Changes to a minibinder against an Akkermansia DUF4125 family protein

The binder covers a mostly helical surface of this Akkermansia DUF4125 family protein, where methionines and other nonpolar side chains lie among polar and charged ones. All structures here are predicted, and the binding outcomes are computed from them, not measured.

Target: MTFSGMSQDIAAPSMANVDLEMEDEKKIAAYREAMARHLQLGIIWMCIVELEEKDNRAVLVATLKYIQSPEWAGILDKCPSDYRAMHLKMIRESGKLLERVEREKMTADEIQNAYGKYGGQYMKMGGSILEKYRLENCSVQFSLYLMRETEGLDDKERLKALYRIRKDILSGKLKVPGEGGGMGESGLEE

Starting binder, 66 residues: MKSMKEQLIERAKELFEKGKSPASIYWRTMEQMRRNLKKLTEEDQKEVLRAAYQAAMAAMAGLARR

Computed backbone of the complex, before any changes:
Amino acid sequence: MTFSGMSQDIAAPSMANVDLEMEDEKKIAAYREAMARHLQLGIIWMCIVELEEKDNRAVLVATLKYIQSPEWAGILDKCPSDYRAMHLKMIRESGKLLERVEREKMTADEIQNAYGKYGGQYMKMGGSILEKYRLENCSVQFSLYLMRETEGLDDKERLKALYRIRKDILSGKLKVPGEGGGMGESGLEE
Amino acid sequence: MKSMKEQLIERAKELFEKGKSPASIYWRTMEQMRRNLKKLTEEDQKEVLRAAYQAAMAAMAGLARR
Repeated sequence: MTFSGMSQDIAAPSMANVDLEMEDEKKIAAYREAMARHLQLGIIWMCIVELEEKDNRAVLVATLKYIQSPEWAGILDKCPSDYRAMHLKMIRESGKLLERVEREKMTADEIQNAYGKYGGQYMKMGGSILEKYRLENCSVQFSLYLMRETEGLDDKERLKALYRIRKDILSGKLKVPGEGGGMGESGLEE
Repeated sequence: MKSMKEQLIERAKELFEKGKSPASIYWRTMEQMRRNLKKLTEEDQKEVLRAAYQAAMAAMAGLARR
């Protein structure tokens, strides 16, 4: 079926156009899954670091180091070009701040304030991404999963379990649901 | 009298206002909720975790009330 007779790139919807829409949906789904994994790793990291670190400054320094880690950078592999600069800025600014922390002997309050100058922009844009990709409940669902998996454990055994779960996420052994994160739930149901 | 849900949400906000780290806000609220699960419906648990996550993210974003 031809609409113009001379150019297929002007034609009304065709199977080629359907294929392009399917490819875009595959890219969207891939980023959604990567973003869900990114959130899960962030939550489990928050749980681990609170069990391991004694003071607020140490936790803030560990936060900056986590943002520098290959684990954090994993989001870049699936990131649409529109969002890549955002994730890269977070990595870059946190690296600059970490260098300042050592050079200037910054206090916890100073670190938190400096972090806020760029972190606020990142969190604001991140919130829009979570809404667009239907990930608003991802953190809640994963937190409920963590509570079930660590039920009855003391702090030492909880820490061991958290490290095992983190390893399983990183290796792909623990599958991220295709619909929106959290184990056994597809997105915003109920 | 405040419900358990309301008490836990207030605790997360207090930790945020005291300038606690994102990790402390989230982890301590989650552990307090775990100790009180019998007093919470499933919907209450979701509300507490959403509030704790929002407070932790606000702390990470530098919106601290300090």

Changed residues always belong to the binder, and the partners they touch belong to the target.

The first design combines R34K in helix 2 with R50M in helix 3. R34 touches M147 and hydrogen-bonds to T150, near the like-charged R158; R50 touches V140 and hydrogen-bonds to N137. Predicted binding is weaker. K34 keeps M147 and M50 meets E136, but both hydrogen bonds disappear, which may explain the loss.

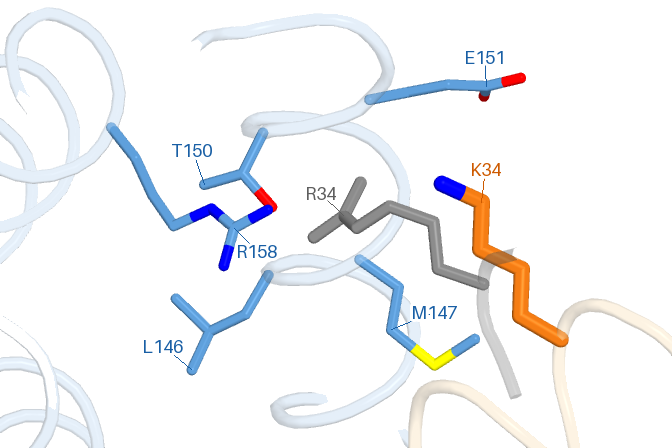
R34K near target M147, T150 and R158, with the old side chain gray, the new orange and target residues blue. These views use one predicted model apiece and draw its polar contacts as dashes; a bond that most other predictions lack is treated as absent in the text.

With the starting binder still the current lead, S21V and Y26D follow. Loop residue S21 contacts N56 and V59, while Y26, in helix 2, lies against M46 and hydrogen-bonds to S143. The pair is computed to be very unfavorable. No reliable pose emerges, perhaps because aspartate puts a charge where a ring was packed.

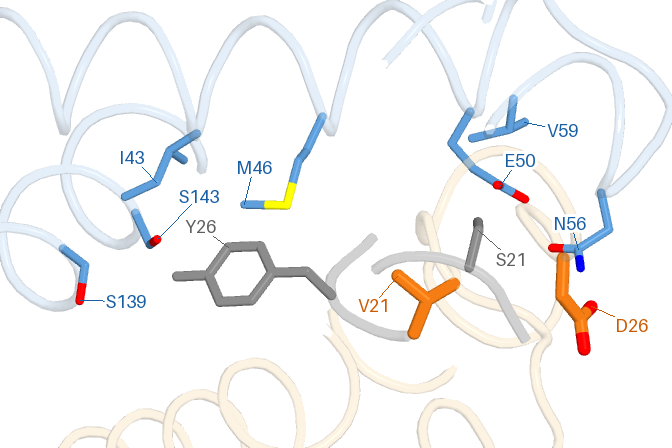
S21V and Y26D, overlaid on the earlier pose, near target M46, N56, V59 and S143.

M33I and R34K alter two helix 2 residues that touch M147. Together they are predicted to be damaging. The binder's placement becomes uncertain; branched isoleucine may fit less well than flexible methionine.

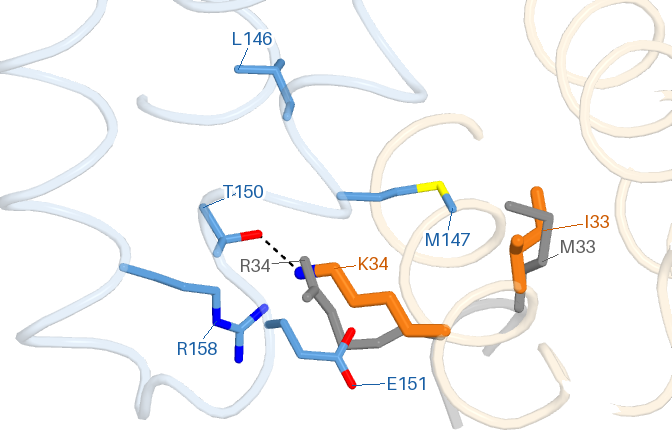
M33I and R34K near target M147, T150 and R158.

K46R changes a helix 3 residue resting on V140, and A64S a loop residue with no steady partner. Predicted binding is essentially unchanged, and neither is kept. Arginine preserves the charge and the V140 contact, while serine finds no lasting contact.

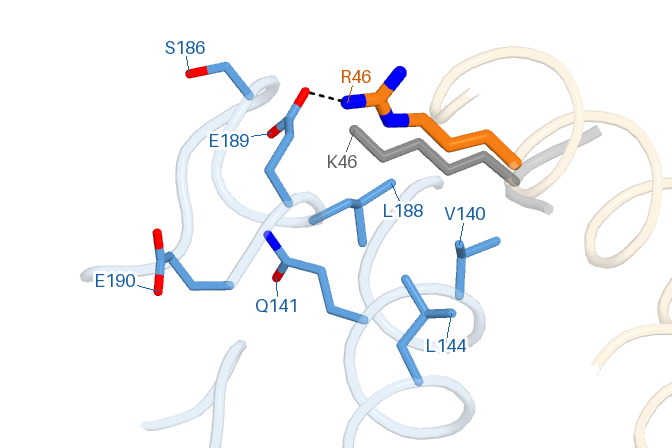
K46R beside target V140, Q141 and L144.

In helix 2, R28G replaces a salt-bridge partner of E50, and M33G a side chain touching M147. Predicted binding is much weaker. The complex is poorly defined, plausibly because glycines both remove contacts and loosen the helix.

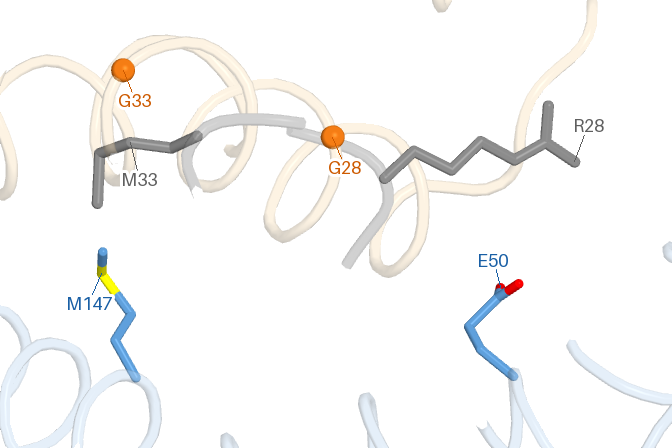
R28G and M33G with target E50 and M147.

R28Y and E31W put aromatics at the helix 2 positions that form salt bridges with E50 and R158. This is predicted to be severely damaging. No dependable pose remains, and either lost charge pairing or added bulk could be responsible.

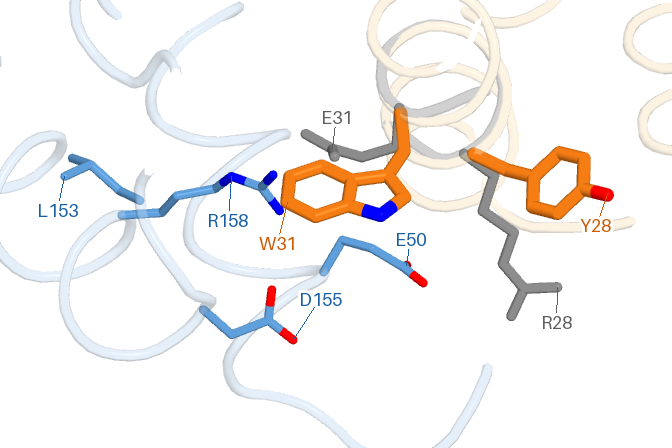
R28Y and E31W, overlaid on the earlier pose, near target E50 and R158.

Y26T, E31Y and R50Y change residues that bond to S143, R158 and N137, respectively. The combination is computed to be strongly unfavorable. The binder has no clear placement, and the three effects cannot be separated.

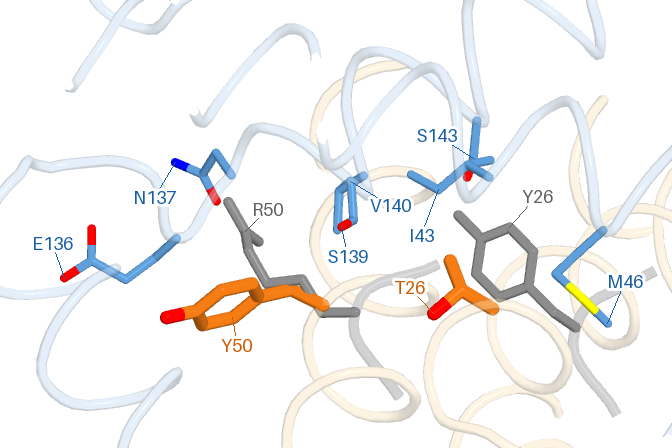
Y26T and R50Y near target M46, N137, V140 and S143.

A23L enlarges a helix 2 alanine lying against M46, while R34V shortens the side chain reaching M147 and T150. Predicted binding is far weaker. There is no trustworthy pose to inspect, though leucine may crowd a close approach between helices.

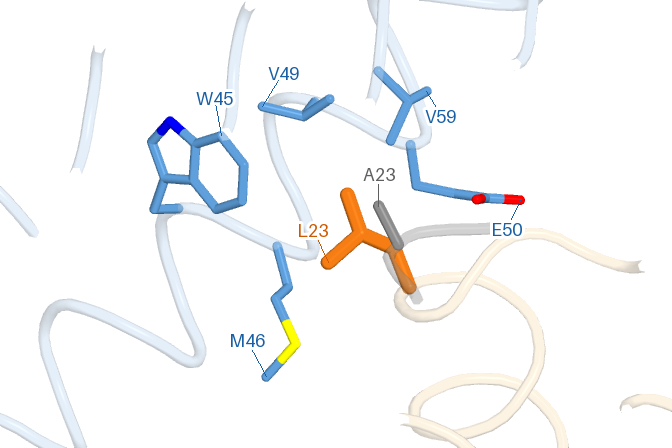
A23L among target W45, M46, V49 and E50.

R34K, at that same M147 and T150 contact, is next paired with L49F in helix 3, where leucine touches V140, S143 and L144. Predicted binding is much stronger, and this becomes the current lead. The binder shifts: K34 lies along L144, M147 and R148 and forms a salt bridge with E151, despite the positive charge of R148. F49 meets L130, S139 and V140, and binder W27 trades E50 and L51 for L146 and M147. Since R34K also appears in two losing designs, the larger ring probably matters, perhaps by favoring a pose in which lysine reaches E151.

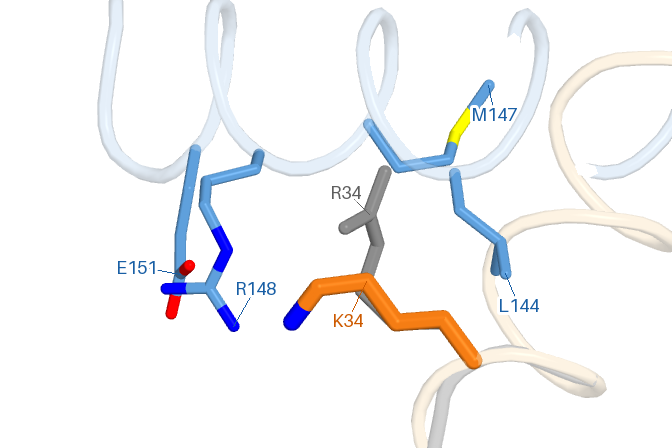
R34K with target L144, M147, R148 and E151, the old binder overlaid on the new pose.

On this background come R28Q, E31Q and R50M. R28 now has no steady partner, E31 touches M147, and R50 forms a salt bridge with E136. The set is predicted to be advantageous and joins the current lead. The pose shifts again, with Q28 still free, Q31 on M147, and M50 against G127, L130 and E136. Binder Y26 gains L146, and binder W27 gains L162. Methionine may suit the nonpolar patch around target L130, while the glutamines probably cost little because the original salt bridges are already gone.

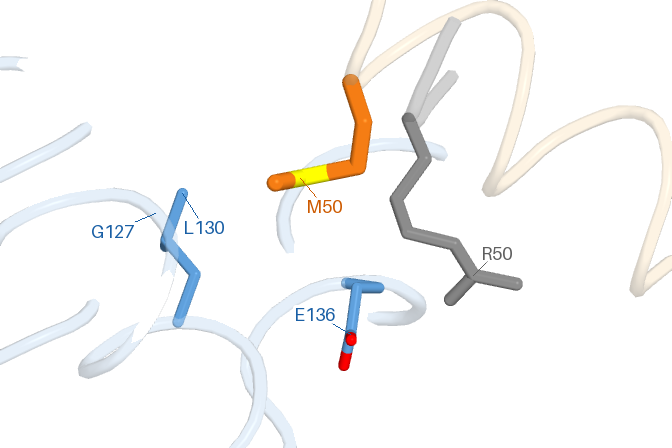
R50M with target G127, L130 and E136.

Q31H changes a contact with M147, and L37N a loop contact with L144. Predicted binding is weaker. H31 stays on M147, but N37 lets go of L144, and binder Y26 and M30 lose packing against S143. Losing the leucine pairing is a plausible cause.

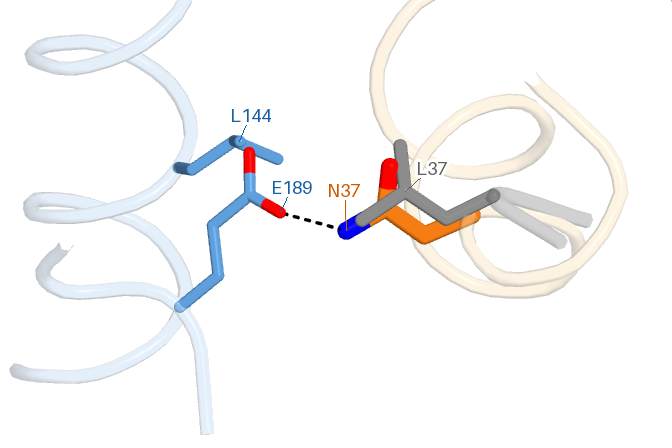
L37N with target L144 and E189.

M30Q alters a helix 2 residue lying across S143 and M147, and L63M a loop residue on G120 and M123. The design is computed to be highly unfavorable. Its pose is unresolved; a polar amide may be a poor substitute for methionine within the interface.

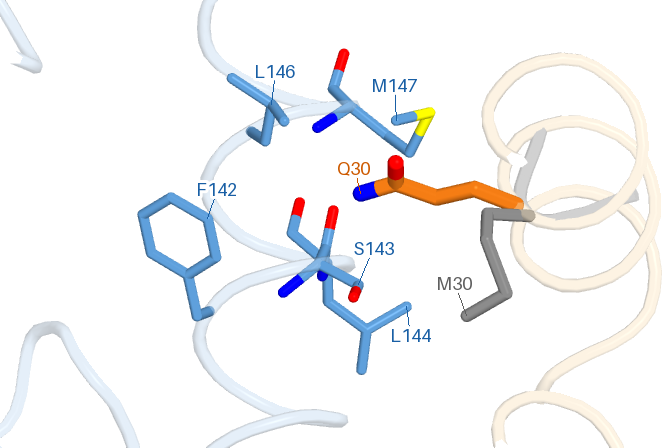
M30Q, overlaid on the earlier pose, near target S143 and M147.

S21N comes with Y26S. In the current lead, S21 hydrogen-bonds to E50, and Y26 sits among I43, M46, C47 and L146 while bonding to S143. Predicted binding is much weaker. No convincing pose forms, possibly because serine cannot fill the ring's space.

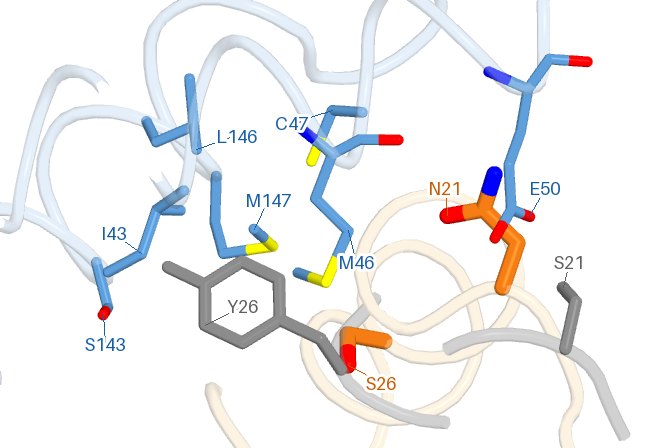
S21N and Y26S, overlaid on the earlier pose, near target I43, M46, E50 and S143.

Y26V changes the same ring, alongside K34Y at the salt bridge to E151. These are predicted to be very damaging. In a shifted pose, Y34 keeps the lysine's neighbors and hydrogen-bonds to E151, but V26 has no steady contact. Binder Y53 gains backbone partners at M123 and G127, apparently too little to offset the lost ring and charge pair.

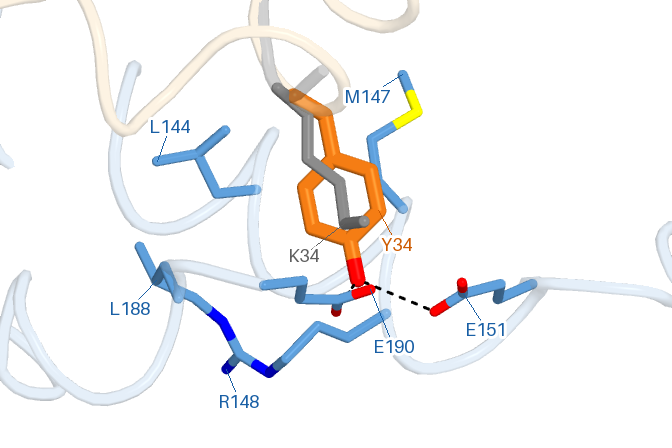
K34Y with target L144, M147, R148 and E151.

F49Y, A56S and A61K all fall in helix 3, where F49 touches I43, S139 and V140, A56 grazes M46, and A61 meets Y115 and G119. The result is computed to be strongly unfavorable. Y49 hydrogen-bonds to S139 but leaves I43, S56 still only grazes M46, and K61 reaches Y115, G120 and M123. Helix 2 loses contacts with L146 and L162 and a hydrogen bond to E50, suggesting that added bulk or polarity disturbs its seating.

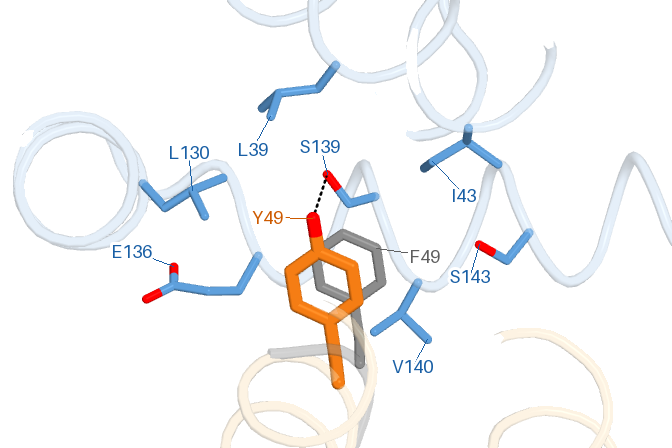
F49Y among target I43, E136, S139 and V140.

A23V, M33D and F49L change, respectively, contacts with M46 and E50, with L144, and with I43, S139 and V140. Predicted binding is far weaker. The binder cannot be placed reliably; crowding, a charge against leucine and the missing ring are all candidate causes.

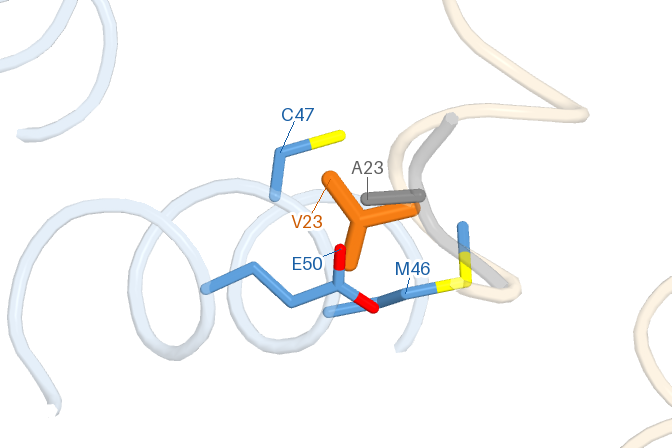
A23V, overlaid on the earlier pose, near target M46, C47 and E50.

Y26L replaces the ring between I43 and S143, and A61N the alanine on Y115 and G119. This pair is predicted to be damaging. L26 retains only I43, while N61 adds G116 and a hydrogen bond to the G120 backbone. The loss is milder than in other designs replacing Y26, perhaps because leucine preserves some packing or N61 compensates.

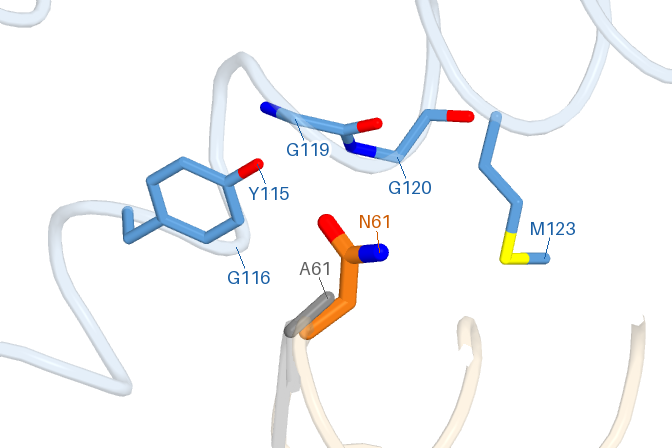
A61N with target Y115, G116, G119 and G120.

Y26E and R66E introduce acids at that same ring site and at the binder's terminal residue, which hydrogen-bonds to N113. Predicted binding is much weaker. No credible pose results, and burying glutamate among nonpolar residues is a likely cost.

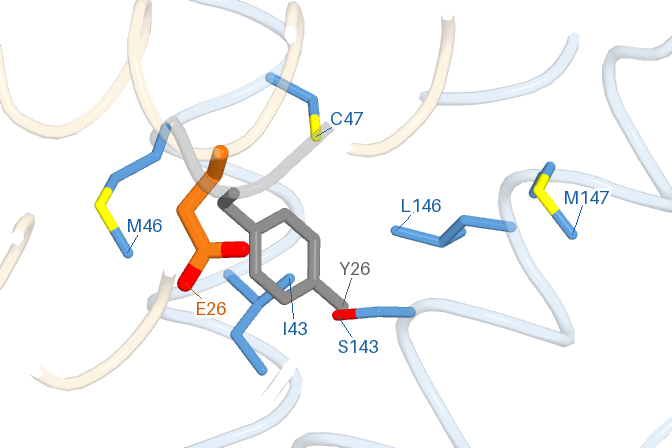
Y26E among target I43, M46, C47, S143 and L146.

The best design overall carries R28Q, E31Q, R34K, L49F and R50M, with a confidently modelled interface and much stronger predicted binding than the start.

Final binder: MKSMKEQLIERAKELFEKGKSPASIYWQTMQQMKRNLKKLTEEDQKEVFMAAYQAAMAAMAGLARR

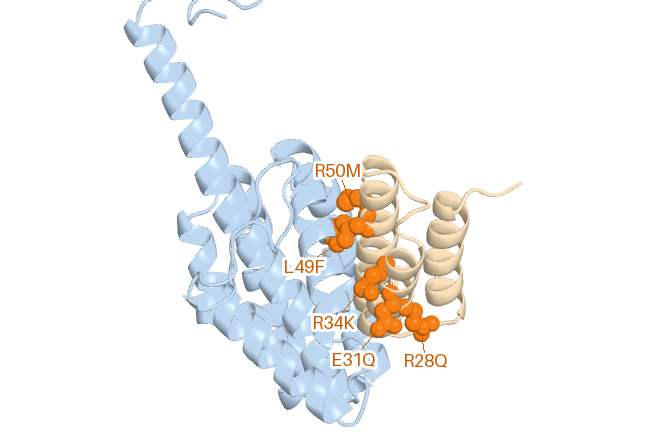
The final complex, target pale blue and binder pale orange, with side chains that differ from the start as orange spheres.

The predictions favor a largely nonpolar face built from binder helices 2 and 3. On helix 2, that means tyrosine at 26 for packing and a hydrogen bond to S143, tryptophan at 27 reaching C47 and M147, a small residue at 23, and methionines at 30 and 33. Leucine at loop position 37 covers L144. Lysine at 34, paired with E151, is favored together with phenylalanine at 49, and methionine at 50 suits the resulting pose. Binder Y53 and M57, never varied, extend the packing to L39 and M123.

The predictions disfavor designs that replace Y26, put polar or charged groups at binder positions 30, 33 or 37, enlarge A23, or add glycines to helix 2. Because every design combines changes, these preferences are inferences, and they depend on context: R34K and R50M weaken predicted binding when made together at the start, yet both belong to the best design.